Scientist: The target is the NPCBM/NEW2 domain-containing protein from Streptomyces: MELDASNGRNAAGDGPPIAFGGTTYPKGLGVHAPSDVAYHLGGRAVRFTSLVGIDDFSAKQSAVGATRAKVYGDDRLLLTTPTLTAATGPVRVDLDVRGVHVLRLVVEDANNRTSFDHTTWALARVTVS

The starting minibinder is: RRRVLLFGAHEKRYGSDPPLYAAALSDPDDDDDDDEVTYYLYRMFPTLEEALAYAREKLAEAQ

Here is the predicted structure of the unmutated complex.
């Protein structure tokens, strides 16, 4: 089965490295807009952190890709990023997710252009207490 | 020292996809407190058997 999350391989042998501006990251979730990935945390996590930005796979091909990332906890919008492009670089996300049962990571197309919307959640992780 | 957290997941695309299983790994090189452990979110599998096999493989790779 091939899903958007299947592009979330890390450099430890799961596929090509994820990278922003030439900086590689060993772990992350590579997606492309539109993407909506849900993790059923069941209230066990206290913190979610990640970088999110246009992956070098798209940025090296064209500067036209534009996306917006959103994080929901139990259908409440916790964060929306500015528009992400090759030029903006990645944005750091650091959220309190205490009590969240379902964490959703959403990436939307932010313009009407086709393709080059590969977006990566680098070092996406939850802290469990 | 490496730990794995397993939980349900799903991804919406141009249609419904089956439920998935996420295997999130701690990094032994992260100096987690006794009270908190950090797990990386990136691998999802179509079956629980595959998620468990991945978890066993990664636990066996522990230092």
């Amino acid at each position: 089965m091939e899903l958007d999350a299947s592009n979330g391989r890390n450099a430890a042998g799961d596929g090509p490295p994820i990278a922003f501006g030439g900086t590689t990251y060993p772990k992350g979730l590579g997606v492309h807009a539109p993407s909506d990935v849900a993790y059923h945390l069941g209230g066990r996590a206290v913190r979610f952190t990640s970088l999110v930005g246009i992956d070098d796979f798209s940025a090296k091909q064209s500067a036209v890709g534009a996306t917006r990332a959103k994080v929901y906890g139990d259908d409440r919008l916790l964060l929306t990023t500015p528009t992400l492009t090759a030029a903006t670089g990645p944005v750091r996300v650091d959220l309190d997710v205490r009590g969240v049962h379902v964490l959703r990571l959403v990436v939307e197309d932010a313009n009407n252009r086709t393709s080059f919307d590969h977006t990566t959640w680098a070092l996406a992780r939850v802290t469990v207490s | 020292r490496r730990r794995v957290l397993l939980f349900g997941a799903h991804e919406k695309r141009y249609g419904s996809d089956p439920p998935l299983y996420a295997a999130a790994l701690s990094d032994p090189d992260d100096d987690d407190d006794d009270d908190e452990v950090t797990y990386y979110l990136y691998r999802m599998f179509p079956t629980l058997e595959e998620a468990l096999a991945y978890a066993r493989e990664k636990l066996a790779e522990a230092q």

Colleague: All structures and outcomes here come from computational prediction, not from measurement.

Scientist: What do E11I and Y39V do to the binder?

Colleague: Together they are predicted to weaken binding sharply. Binder E11 rested against target L3 and V37, while binder Y39 paired backbones with target V126 and touched V128. The variant has no reliable placement, and either substitution could be responsible.

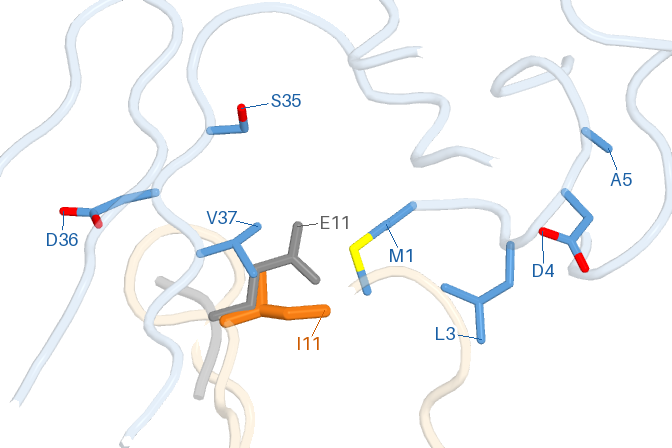
E11I near target L3 and V37, with the old side chain gray, the new one orange and target residues blue. Only one of the repeated predictions is pictured each time, with dashes for its possible hydrogen bonds; only those that persist from model to model count as bonds in the text.

Scientist: And F7Q with P46L?

Colleague: Predicted affinity is lower, and the binding arrangement becomes uncertain. Binder F7 lay against target Y39 and L41, while P46 had no consistent contact. Polar glutamine may suit that hydrophobic patch poorly.

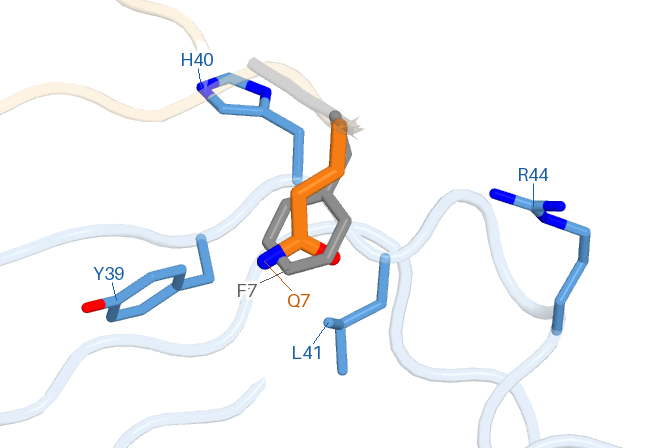
F7Q beside target Y39 and L41.

Scientist: How about T38R and R43Q?

Colleague: Predicted binding is essentially unchanged. Binder R38 loses threonine's hydrogen bond to target T127 and brings positive charge near target R125, though it touches both. Binder Q43 gains a hydrogen bond to target R9's backbone, which may compensate. The starting design remains the reference.

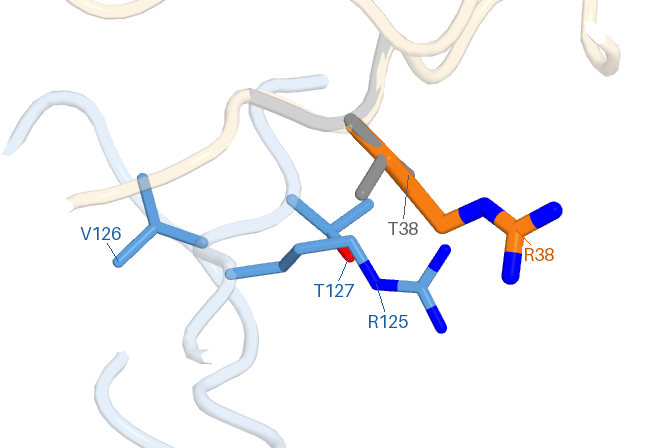
T38R beside target R125 and T127.

Scientist: What follows from Y39F, Y40H, L41E and R43L?

Colleague: They are predicted to diminish binding greatly, leaving no trustworthy complex. Binder Y40 hydrogen-bonded to target R125, and binder L41 nestled among target Y39, F48, A124 and V126. Burying a charge there is probably costly, although four substitutions share the result.

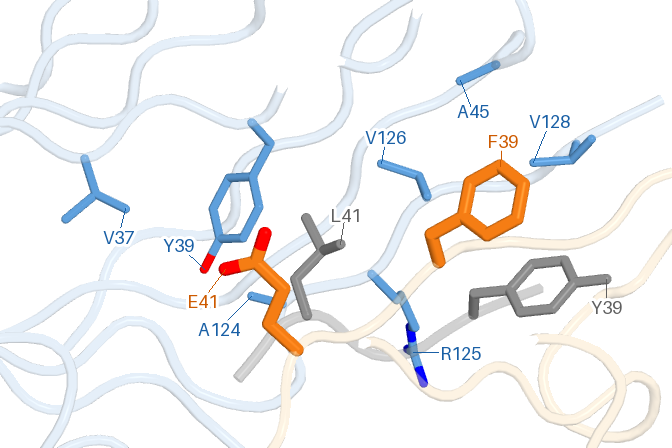
L41E and Y39F laid onto the earlier design's pose, near target Y39, V126 and V128.

Scientist: What about P18R with A22G?

Colleague: Predicted affinity stays about level, so neither is kept. Binder position 18 has no stable contact either way, and G22 gives up alanine's touch on target Y39, which seems dispensable.

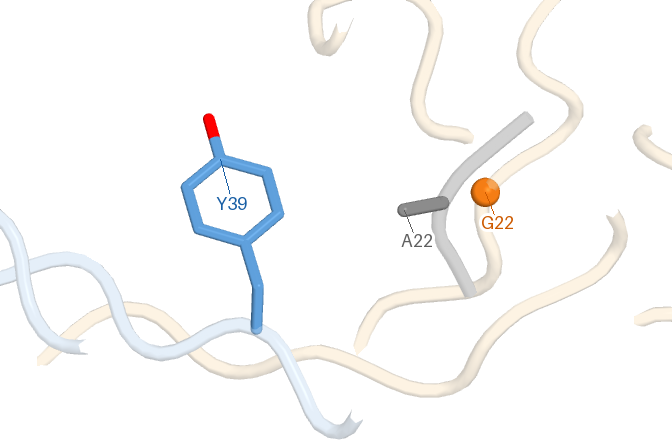
A22G near target Y39.

Scientist: Suppose the binder takes D17E and L41K.

Colleague: Predicted affinity is much lower, with no dependable placement. Binder D17 had no regular target contact, so suspicion falls on lysine at 41. Both charge signs have now fared badly there, suggesting the pocket needs a nonpolar occupant.

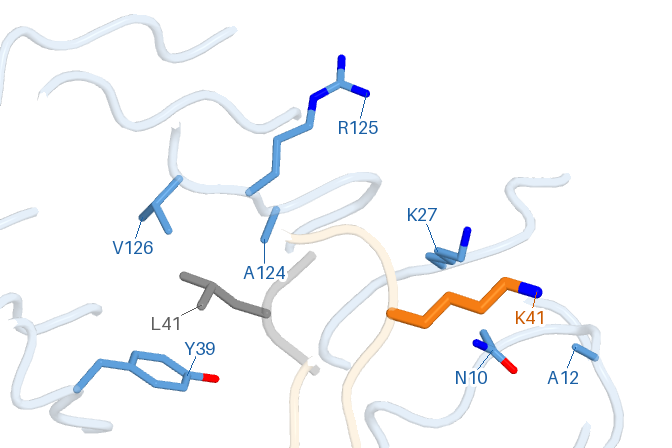
L41K laid onto the earlier design's pose, near target Y39, A124 and V126.

Scientist: And F7N plus E11W?

Colleague: That pair is predicted to weaken binding severely, and the new contacts can't be trusted. Asparagine removes the binder's ring from target Y39 and L41, while tryptophan may be too bulky beside target L3 and V37.

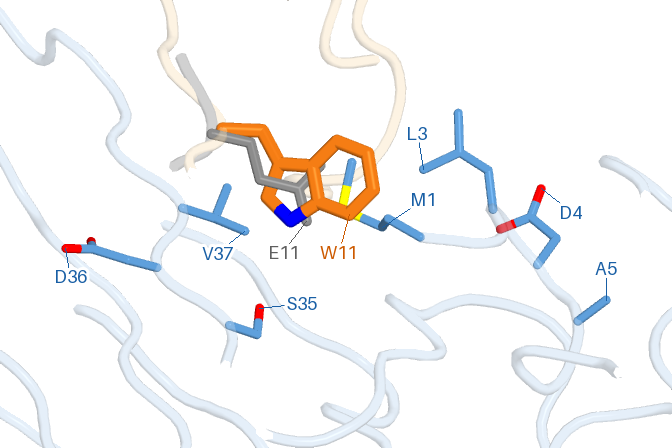
E11W near target L3 and V37.

Scientist: What happens with E11Q and Y14F?

Colleague: They are predicted to strengthen binding and become part of the reference. Binder Q11 still touches target V37 and trades L3 for M1, while binder D35 gains a hydrogen bond involving backbone with target S129. Position 14 makes no lasting contact. Shedding charge while keeping glutamate's shape may help near target D36, but Y14F could contribute too.

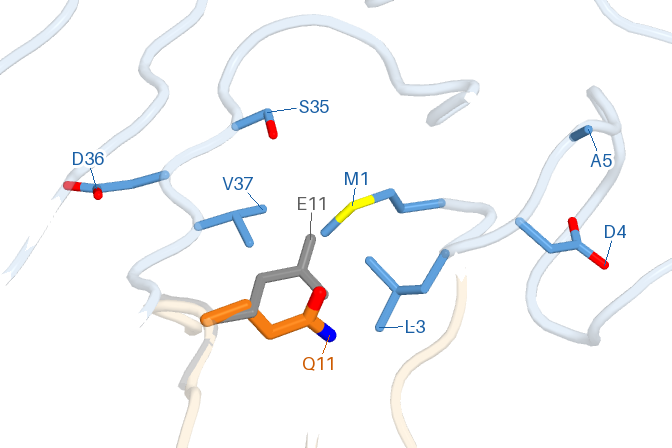
E11Q near target M1, D36 and V37.

Scientist: How do A22E and L41F compare with that?

Colleague: Binding is predicted to hold steady, and the reference stands. Binder E22 still touches target Y39. Binder F41 keeps leucine's pocket contacts and its backbone bond to target A124, so the pocket appears to accept a larger hydrophobic group.

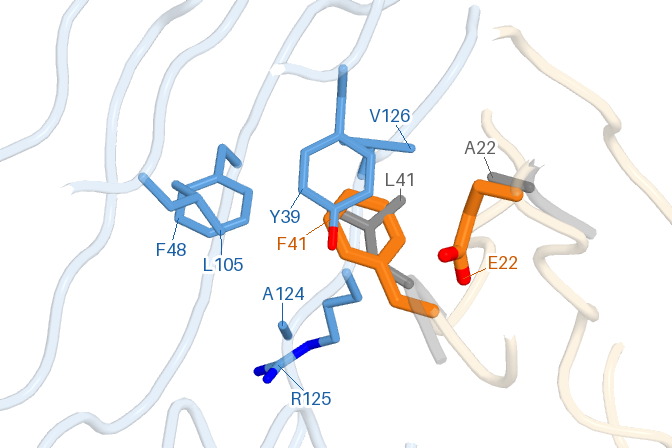
L41F and A22E with target Y39, F48, A124 and V126.

Scientist: What of H10V with Y42Q?

Colleague: Predicted affinity falls steeply, and the docking is unresolved. Binder H10 paired backbones with target A38 and hydrogen-bonded to H40, while binder Y42 leaned on target D4 and K27. Two ring side chains go at once, so their effects can't be separated.

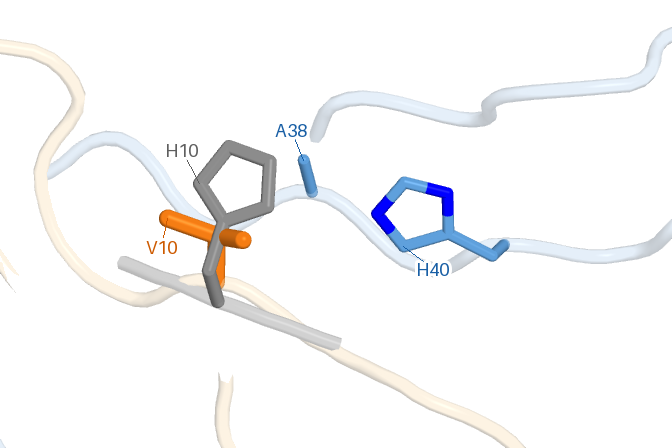
H10V beside target A38 and H40.

Scientist: And A22M with V37E?

Colleague: These are predicted to diminish binding drastically, with no convincing fit. Binder position 22 has tolerated glycine and glutamate, which points tentatively to V37E. Valine favors strands, and glutamate may unsettle its backbone pairing with target V128.

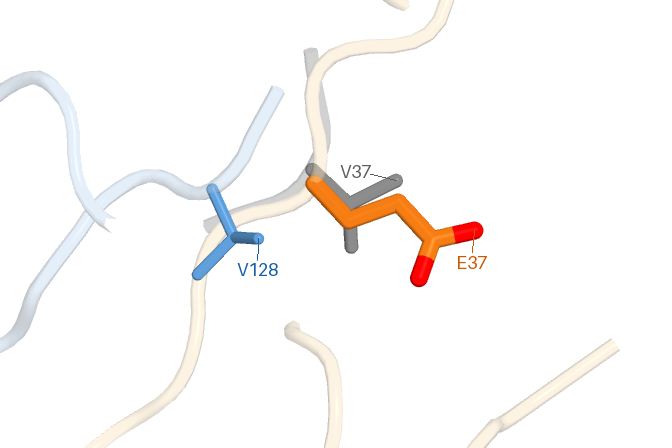
V37E beside target V128.

Scientist: What do L5F, L20V, E36T and Y42M give?

Colleague: Much lower predicted affinity, and an uncertain placement. Binder E36 touched target T127 and S129, and Y42 touched target D4 and K27. Binder L5 only grazed the target and L20 had no steady contact. The contacts don't single out a cause.

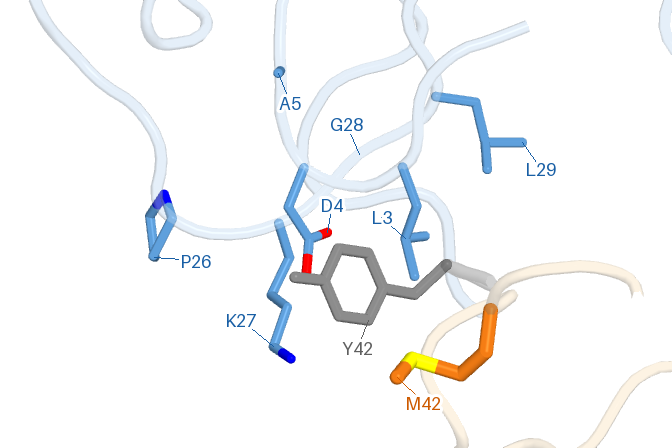
Y42M near target D4, K27 and L29.

Scientist: How do A9V and H10L fare?

Colleague: They are predicted to weaken binding. Binder V9 sits more firmly against target Y39. Binder L10 keeps the backbone bond to target A38 but loses histidine's side-chain contacts with A38 and H40, which in this setting may outweigh the gain.

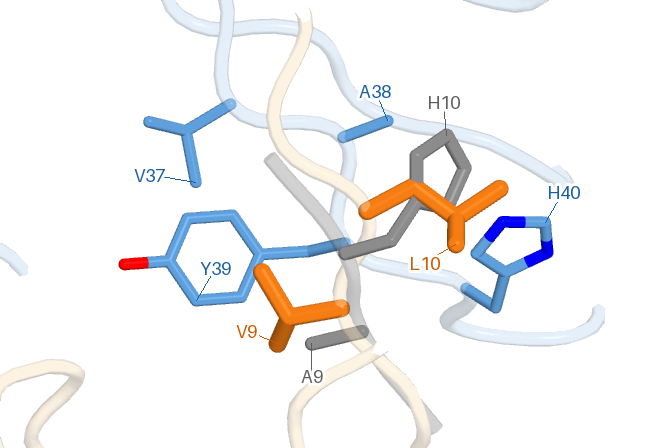
H10L and A9V beside target A38, Y39 and H40.

Scientist: What about L5V with G8P?

Colleague: This round is predicted to boost binding, and both are carried forward. Binder P8 keeps the backbone bond to target H40 and now rests against that residue, while binder F7 shifts from target Y39 to V126. V5 just brushes target R44. Proline's added contact and rigidity plausibly help, though it isn't tested alone.

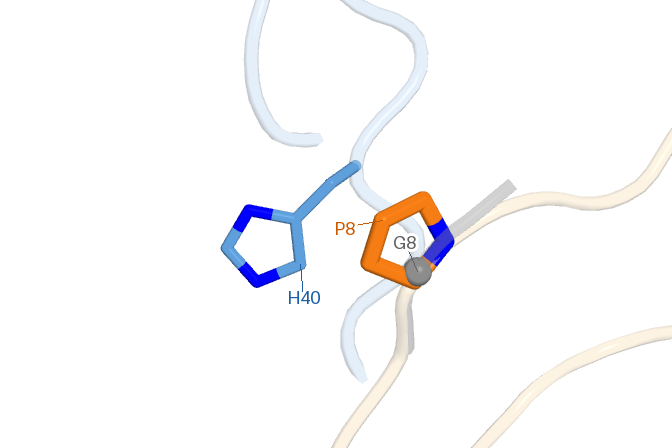
G8P beside target H40.

Scientist: And Y40V with R43D?

Colleague: Predicted affinity is lower than the reference's. Binder V40 still reaches target K27 and R125, but loses tyrosine's contact with L123 and hydrogen bond to R125. Binder position 43 leaves target D4, and binder L41 loses target F48. Valine may be too small to cover this surface.

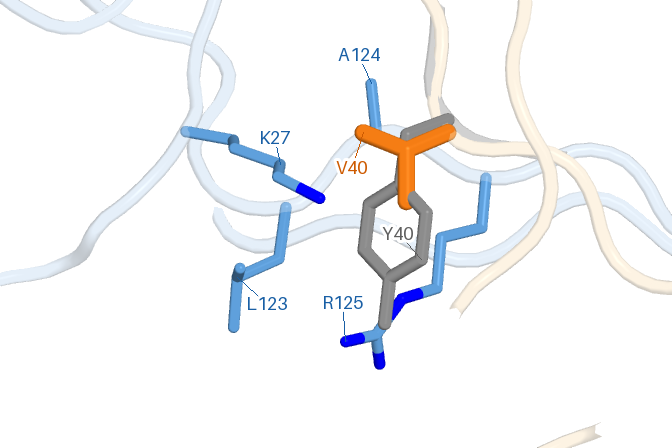
Y40V near target K27, L123 and R125.

Scientist: What if Y40V comes with H10V?

Colleague: Binding is predicted to weaken greatly. Binder V10 retains only its backbone bond to target A38, and V40 touches only target K27. Thinning the contacts on two strands probably costs more than a new salt bridge from binder D27 to target R125 returns.

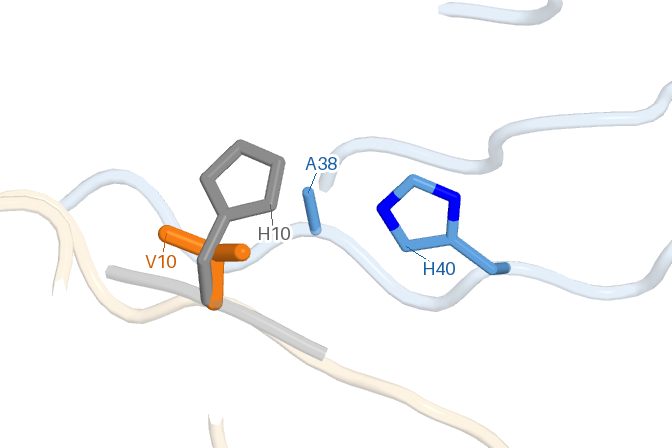
H10V next to target A38 and H40.

Scientist: How about R43D with M44L?

Colleague: Predicted affinity is higher, making this the reference. Binder L44 keeps target Y39 and exchanges L3 and V37 for L29, while D43 moves from target D4 to skim S6. Binder L41 adds a hydrogen bond involving backbone with target Y39, though binder Y40 loses its bond to target R125. Since R43D also appeared in a losing pair, leucine's hydrophobic fit is the likelier, unproven, explanation.

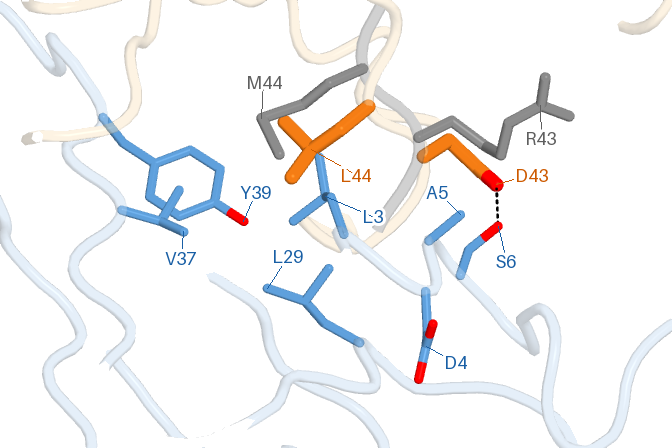
M44L and R43D near target S6, L29 and Y39.

Scientist: What do H10V, P18R, Y42E and E49A do?

Colleague: They are predicted to strengthen binding, and all are kept. Binder E42 gives up tyrosine's contact with target L123 but retains K27, G28 and L29, adding a salt bridge to K27 and a hydrogen bond to G28's backbone. Binder D27 also pairs with target R125. Positions 18 and 49 make no persistent contact, and V10 holds only the backbone bond to target A38.

Charge pairing may explain why glutamate fares better at 42 than glutamine or methionine did, though the accompanying substitutions differ. H10V's presence here shows that histidine isn't indispensable.

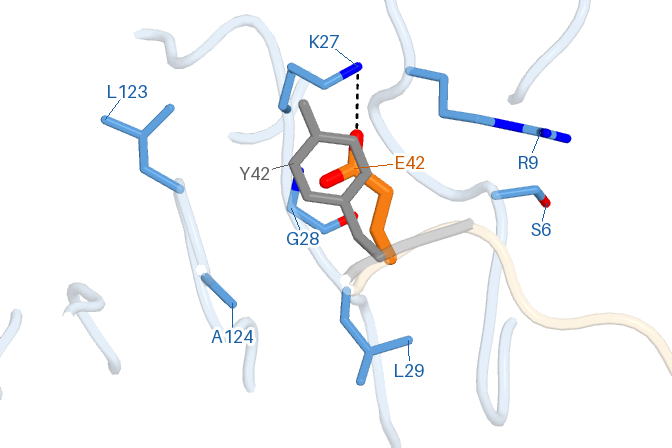
Y42E near target K27, G28 and L29.

Scientist: Which design comes out best overall?

Colleague: That one, with far higher predicted affinity than the start and a confidently modelled interface. It carries L5V, G8P, H10V, E11Q, Y14F, P18R, Y42E, R43D, M44L and E49A: RRRVVLFPAVQKRFGSDRPLYAAALSDPDDDDDDDEVTYYLEDLFPTLAEALAYAREKLAEAQ

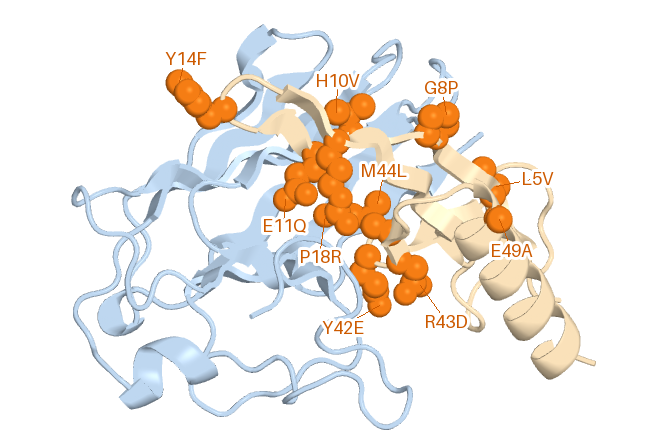
The final complex, target pale blue and binder pale orange, with side chains that differ from the start as orange spheres.

Scientist: So what does this target want from a binder?

Colleague: The predictions favor backbone pairing along two target strands: binder 8, 10 and 12 with target H40, A38 and D36, and binder 37, 39 and 41 with target V128, V126 and A124.

On the binder, they favor leucine or phenylalanine in the pocket at 41, phenylalanine at 7, leucine at 44 and proline at 8. Valine at 37 and tyrosines at 39 and 40 look worth keeping. Glutamine suits 11, and acidic residues at 42 and 27 complement target K27 and R125.

They disfavor charge at 41 or 37, polar residues at 7, isoleucine or tryptophan at 11, and shrinking 40 to valine. Every substitution came with others, so each preference remains an inference.